User: The target is a bacterial TIR domain-containing protein.

Target sequence: MPVFISYRAKDREIALKIARKFREYSIEFYLDVIDEESINSTSNITEIITKNIKRCTHLIAIISPNTKGSWWVPFEIGEANIINRRICSFAYNTNGYSLTKSNMYLYKSFLPEYLHKWPILLNEKDVDNFILRYNQDNRNNVLLDSINGDSNRFGTLTKEGADDFHNKLKAML

Starting minibinder: LSLQDLSDEEFERAMELFEKAFLEHGHFPLSGSDDELEEQIRAAIAAFEESGDDEDAADLRAILASR

The two are predicted to dock like this:
């Protein structure tokens, strides 16, 4: 069950920290660095993103002030949503003032309101809770949700399975 | 080749070089399942050799050889 990790190049340190933890737990992942200058020069970029999202069951978007003005992070989230991938954000502030559960709604310039539909991870403990839910999702639901064969690896998943993951992870955060 | 077979140093270096291949050569960095990892490393090696970045290509070749 691969996890698609979407991040801006300046957020690489956080992306690699999450990826190292996933490697420790034998969780497959795709690191998807977003650099708007390089991506805008790439032909077939939408086809590449779509192919890679379809290979994943879960998406983590790394969200920070560096995400402001990104065209492609919202695009990737939208594609994952329509095919019922499990979606969450890892959100942090780059200025040393930490995001908390109580204050994160104030940072709408880089953490827009629509991302609160899905779980928001703020720290390493929240990543550990994601891993716990990921393991439950693997045992109980994702293989049963796979409909359209293996050329896209998982096909479109059920909304009910995605909603169950999202609700249960939110309750643990 | 598995991501778990890489040392922490090899992993960090491979991920750095995938990002560089994307940013310098327009090669979209892919870090996939273990089944595709070798193919992705070989594609990045080819991009670096084409541009004359022979040290970067050699580092990725060393990672392939460390299995």
């Amino acid at each position: 069950m691969p996890v698609f990790i979407s991040y801006r190049a300046k957020d690489r340190e956080i992306a690699l920290k999450i990826a190292r933890k996933f490697r420790e737990y034998s969780i497959e992942f795709y690191l998807d660095v977003i650099d708007e200058e390089s991506i805008n020069s790439t032909s077939n970029i939408t086809e590449i993103i779509t192919k890679n999202i379809k290979r994943c069951t879960h998406l983590i978007a790394i969200i920070s002030p560096n995400t402001k003005g990104s065209w492609w992070v919202p695009f990737e989230i939208g594609e994952a949503n329509i095919i019922n991938r499990r979606i969450c954000s890892f959100a942090y502030n780059t200025n040393g003032y930490s995001l908390t559960k109580s204050n994160m709604y104030l940072y709408k310039s880089f953490l827009p309101e629509y991302l609160h539909k899905w779980p928001i991870l703020l720290n390493e403990k929240d990543v550990d809770n994601f891993i716990l839910r990921y393991n439950q999702d693997n045992r109980n639901n994702v293989l049963l949700d796979s409909i359209n064969g293996d050329s896209n690896r998982f096909g479109t998943l059920t909304k009910e399975g995605a909603d169950d993951f999202h609700n249960k992870l939110k309750a643990m955060l | 080749l598995s991501l778990q077979d890489l040392s922490d140093e090899e992993f960090e270096r491979a991920m750095e070089l995938f990002e560089k291949a994307f940013l310098e050569h327009g090669h979209f960095p892919l870090s996939g399942s273990d089944d595709e990892l070798e193919e992705q490393i070989r594609a990045a090696i080819a991009a670096f050799e084409e541009s004359g970045d022979d040290e970067d290509a050699a580092d990725l070749r060393a990672i392939l050889a460390s299995r």

Model: All structures and binding effects here are computed predictions that only experiments could confirm.

User: In the first round, do the binder edits E12R and F22K weaken or strengthen its grip on the target?

Model: They greatly strengthen the predicted grip, and this variant becomes the template, the design that further edits build on. Binder position 12 trades a salt bridge with target R20 for one with E13 and rests against L16. Binder F22 lay against target V33, S38 and I39; K22 keeps V33, hydrogen-bonds to its backbone and pairs with D32. Both new positive charges find acidic partners, which may explain the gain.

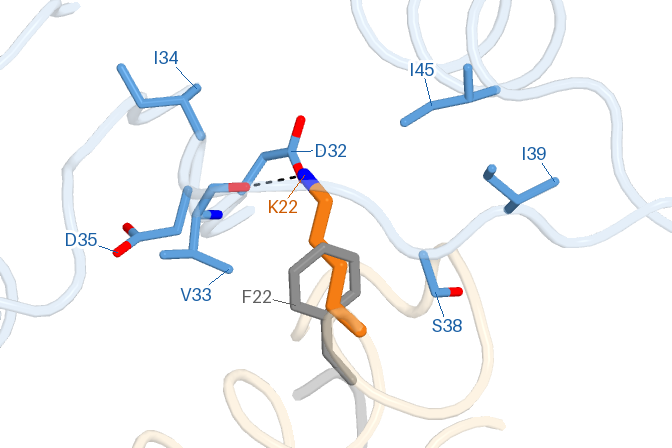
F22K is shown with target D32, V33, D35, S38 and I39, with the old side chain gray, the new one orange and target residues blue. Here and below, any dashes link polar atoms that lie close in one sampled model; the text counts only contacts that most of the models share.

User: Tighter or looser binding after Q4R and F11L?

Model: Tighter, the predictions say, so both are kept. In the binder's opening loop, Q4 only grazed target R23 and S26, whereas the longer R4 lies along them and hydrogen-bonds to the S26 backbone. In the first helix, L11 retains the hydrophobic contacts with target F29 and L31 and swaps A19 for L16. Elsewhere, binder K22 gives up its bridge to target D32 and bonds to the D35 backbone.

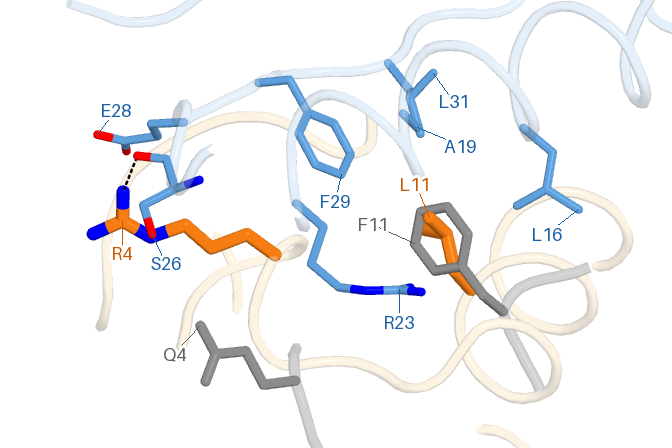
F11L and Q4R appear with target L16, A19, R23, S26, F29 and L31.

User: Would a variant with S7T and P29V be preferred over the template?

Model: Yes, it is predicted to bind better and becomes the template. The edited loop positions explain little: T7 still only brushes target R23, and V29 keeps target D32 and N52 while losing I48. However, binder G32 gains a backbone hydrogen bond with target F29, and binder E36 a salt bridge with target K51. Removing the rigid proline may let the loop settle.

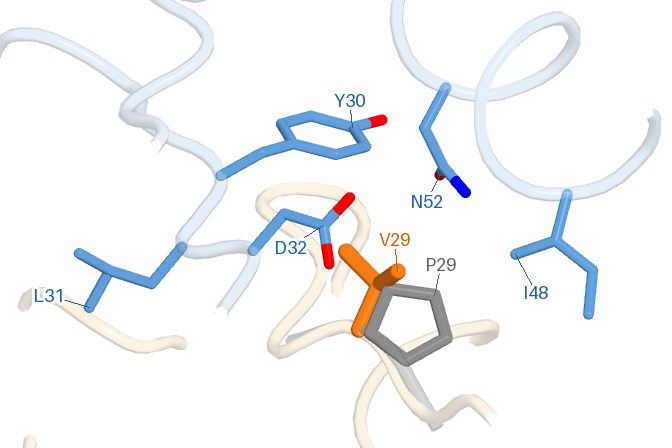
P29V is drawn with target Y30, L31, D32, I48 and N52.

User: Do G32I and S33Y favour binding or disfavour it?

Model: They strongly disfavour predicted binding, and the template stays. Binder Y33 leans on target Y30, but position 32 loses its backbone hydrogen bond to target F29. Glycine allows backbone shapes that branched isoleucine resists, which may matter in this loop.

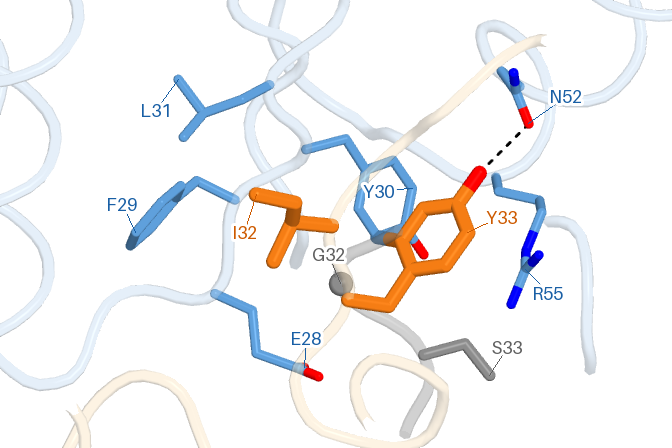
S33Y and G32I are shown near target E28, F29, Y30 and L31.

User: Would you expect T7E and E19W to loosen the binder's hold?

Model: Yes, the modelled hold loosens greatly, so neither is kept. Binder E19, in the first helix, hydrogen-bonded to target Y7 and formed a salt bridge with target R12. Tryptophan keeps contact with target A9 and V33 but supplies neither polar link. That seems the likelier cause, since binder position 7 hardly meets the target either way.

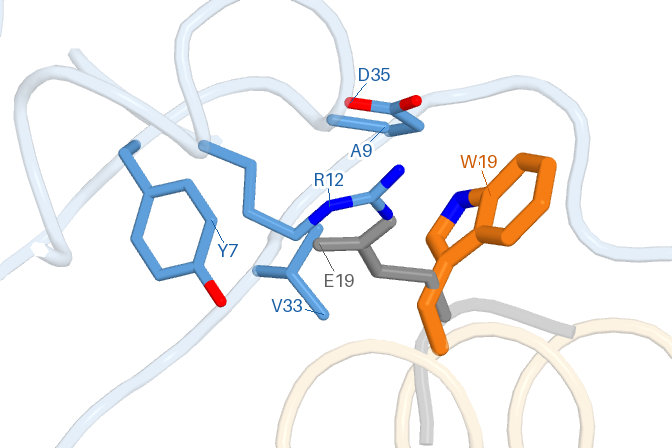
E19W appears with target Y7, A9, R12 and V33.

User: Do R4E and E36D make the association less stable?

Model: Yes, it is computed to be less stable, and both are dropped. Binder E4 still touches target R23 but loses S26. In the binder's second helix, E36 bridged to target K51 and R55, while the shorter D36 reaches only R55. Reduced reach at either site could be responsible.

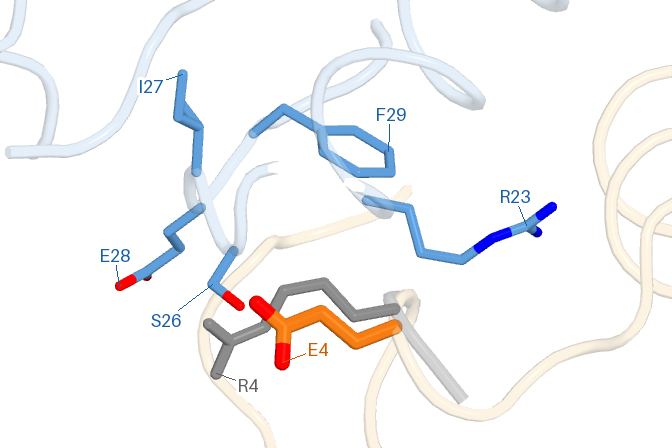
R4E is drawn with target R23, S26 and I27.

User: Do L23G and V29N weaken or strengthen the grip?

Model: They weaken the predicted grip sharply, so the template stands. Polar binder N29 only skims target D32 and N52, where valine sat snugly, and the backbone bond from binder G32 to target F29 disappears. Binder position 23 had little contact to lose, though glycine could destabilise its helix.

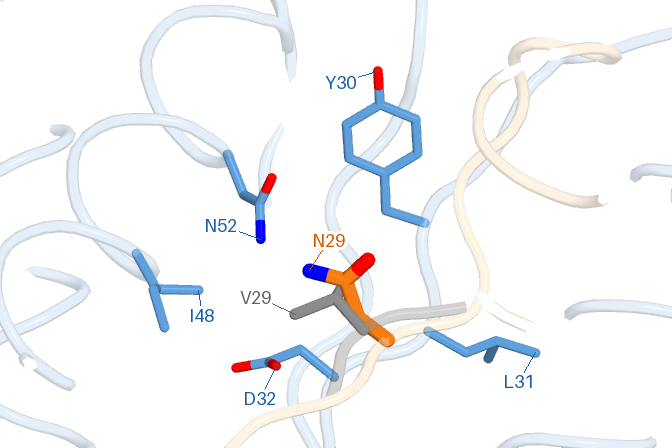
V29N is shown among target L31, D32, I48 and N52.

User: Tighter or looser with G32R and E36M?

Model: Much looser, by prediction, and neither carries forward. Uncharged binder M36 still lies against target R55 but cannot form the salt bridges to K51 and R55. Binder R32 preserves the backbone bond to target F29, so the lost charge pairing is the more visible explanation, although the arginine may also contribute.

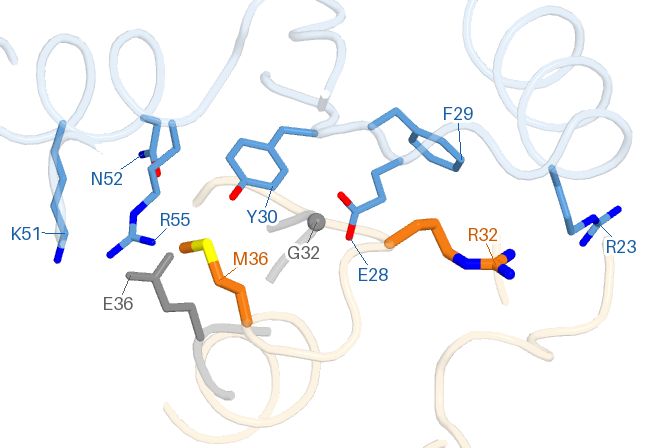
G32R and E36M appear with target F29, Y30, K51 and R55.

User: Would the L23R variant be preferred for engaging the target?

Model: Yes, it is expected to bind better, and it is the new template. Binder R23 makes only glancing contact with target E36 and S38, while binder H27 gains contact with target I49. A positive charge may suit the target's acidic stretch from D35 to E37, but no new salt bridge appears to support that reading.

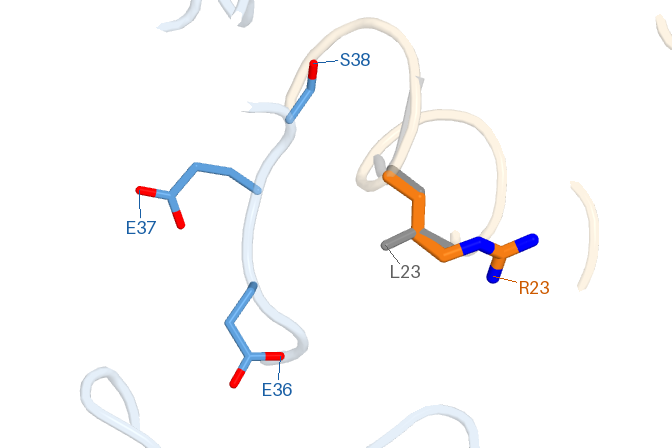
L23R is drawn beside target E36, E37 and S38.

User: Does L30K favour binding or disfavour it?

Model: It heavily disfavours modelled binding and is discarded. In the loop between the helices, binder L30 met target L31 through both backbone hydrogen bonding and hydrophobic contact. The variant cannot be placed reliably on the target, so its contacts are unknown. Plausibly, this nonpolar spot tolerates a charge poorly.

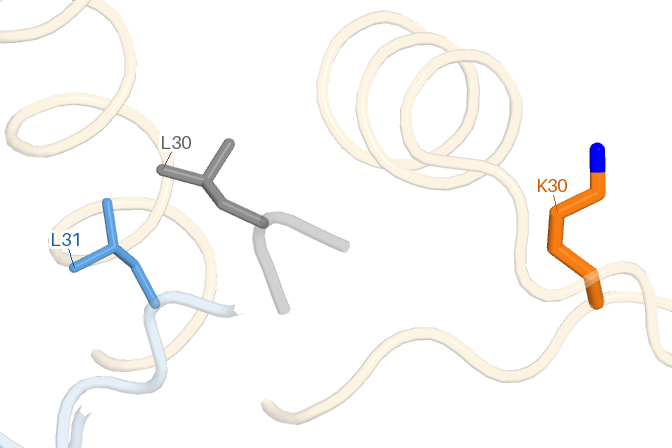
L30K is shown with target L31, the variant overlaid on the template's pose.

User: Would you expect E16Q and S33I to loosen the hold?

Model: Yes, the predicted hold is far looser, and the template is unchanged. Binder E16 formed a salt bridge with target R12, and binder S33 lightly touched target Y30. Neither replacement keeps a consistent contact, and the binder shifts on the target. Either edit could be behind this.

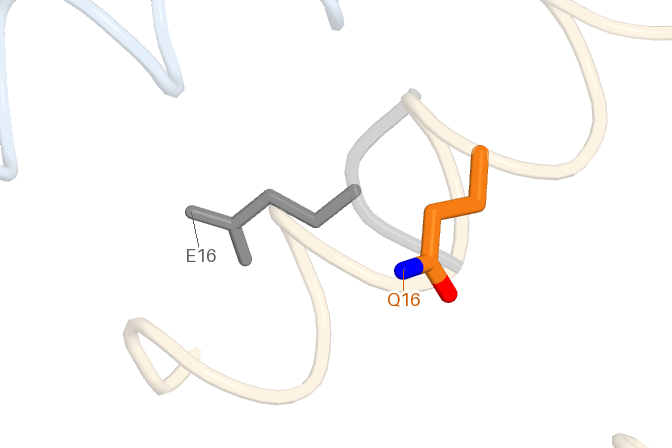
E16Q is shown with the old binder overlaid on the new pose and no target residue near enough to draw.

User: Do D8E and E16Q make the association less stable?

Model: No, computed stability is about the same, so the template is retained. Binder E8 keeps the salt bridge to target R20 but not to R23, and binder Q16 touches target R12 without pairing charges. The charge at position 16 thus seems dispensable here, which casts suspicion on S33I in the previous round without isolating it.

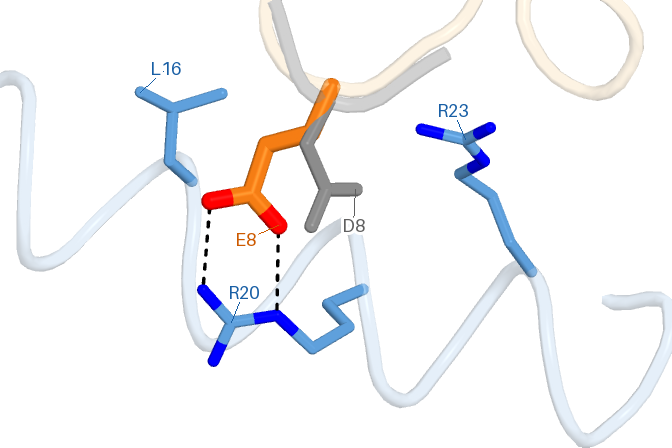
D8E appears with target L16, R20 and R23.

User: Do D8F and R12D weaken or strengthen the grip?

Model: They weaken it greatly in the prediction and are set aside. Binder F8 lies against target R20 and R23 without aspartate's salt bridges. Binder D12 abandons target E13 and pairs with target R12, which loses its bridge to binder E16. Binder E19 also loses target Y7, so the new acid may disturb the neighbouring polar network.

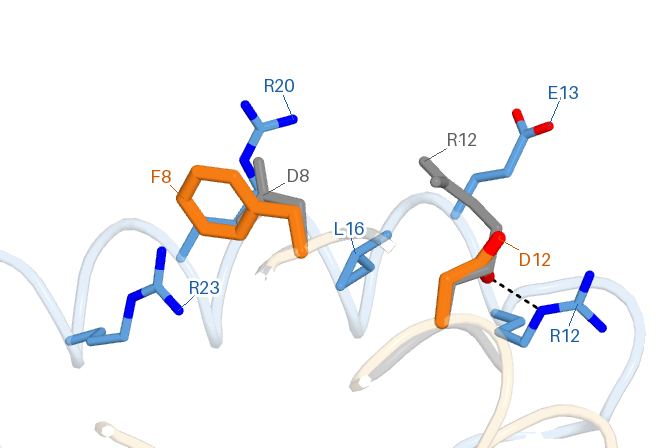
D8F and R12D are drawn with target R12, E13, L16, R20 and R23.

User: Tighter or looser after E16K and F28L?

Model: Far looser, as modelled, so neither is adopted. Binder K16 puts a positive charge beside target R12, turning attraction into likely repulsion, a harsher change than neutral glutamine. Binder position 28 only skirts target D32 before and after, though it could affect the loop's shape.

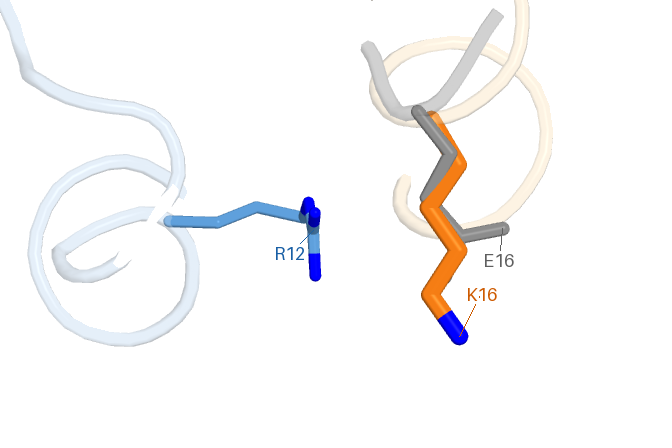
E16K is shown next to target R12.

User: Would R4H with L6V be preferred over the template?

Model: No, the template is predicted to bind better and stays. Binder H4 moves its hydrogen bond from the backbone of target S26 to that of I27, and binder V6 keeps its backbone bond to target R23. These local contacts hardly explain the decline, but farther away binder L11 loses target F29 and binder E36 loses target K51.

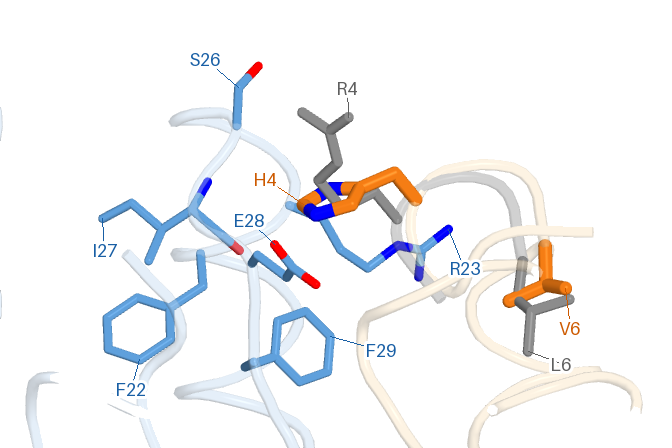
R4H and L6V appear with target R23, S26, I27 and F29.

User: Do G26T and L30I favour binding or disfavour it?

Model: They strongly disfavour it in the predictions, and both are left out. Binder I30 keeps leucine's contacts with target L31, and loop position 26 stays at the margin, so direct contacts give no clear cause. Side chains that branch next to the backbone may strain the loop; elsewhere, binder L11 and E19 lose target F29 and Y7, respectively.

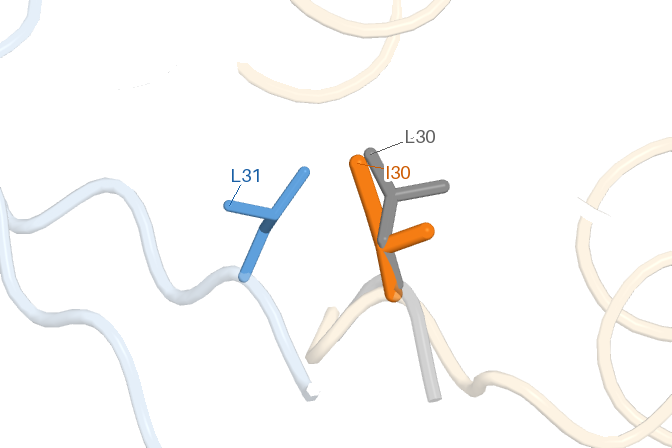
L30I is drawn with target L31.

User: Would you expect L11I and F18T to loosen the hold?

Model: Yes, a much looser hold is expected, so the template remains. Binder I11 keeps target L16 and touches R23 but leaves F29 and L31, suggesting that shape matters in this hydrophobic patch. Binder T18 loses only a faint contact with target V33, though removing the ring might also unsettle the binder's fold.

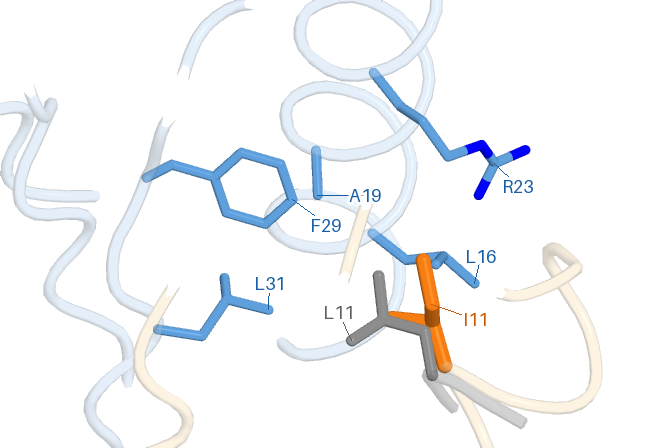
L11I is shown among target L16, R23, F29 and L31.

User: Which design is best overall, and what does this target want from a binder?

Model: The best carries Q4R, S7T, F11L, E12R, F22K, L23R and P29V, and is predicted to bind far better than the start.

Its sequence: LSLRDLTDEELRRAMELFEKAKREHGHFVLSGSDDELEEQIRAAIAAFEESGDDEDAADLRAILASR

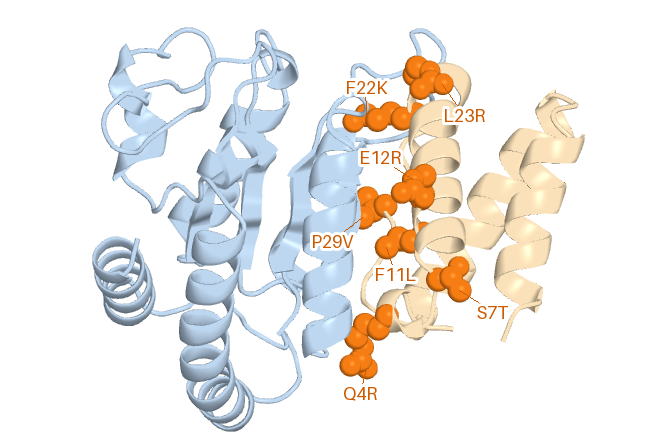
The whole final complex is shown with the target pale blue, the binder pale orange and side chains that differ from the start as orange spheres.

The predictions favour a hydrophobic centre, with binder L11, M15 and L30 covering the patch formed by target L16, F29 and L31. Beside it, binder L30 and G32 pair their backbones with the target's strand, while H27 and V29 add loop contacts.

Around that centre, they favour matched charges: acids at binder 8, 19 and 36 facing target R20, R12 and K51/R55, respectively, arginine at binder 12 facing target E13, and positive side chains at binder 22 and 23 near the target's acidic loop. Arginine also suits binder 4, where it reaches the backbone of target S26.

They argue against lysine at binder 30 and, less certainly because the edits came in pairs, against a positive charge at 16, losing the acids at 8, 19 or 36, isoleucine at 11 or 30, asparagine at 29, and bulky side chains at 32 or 33.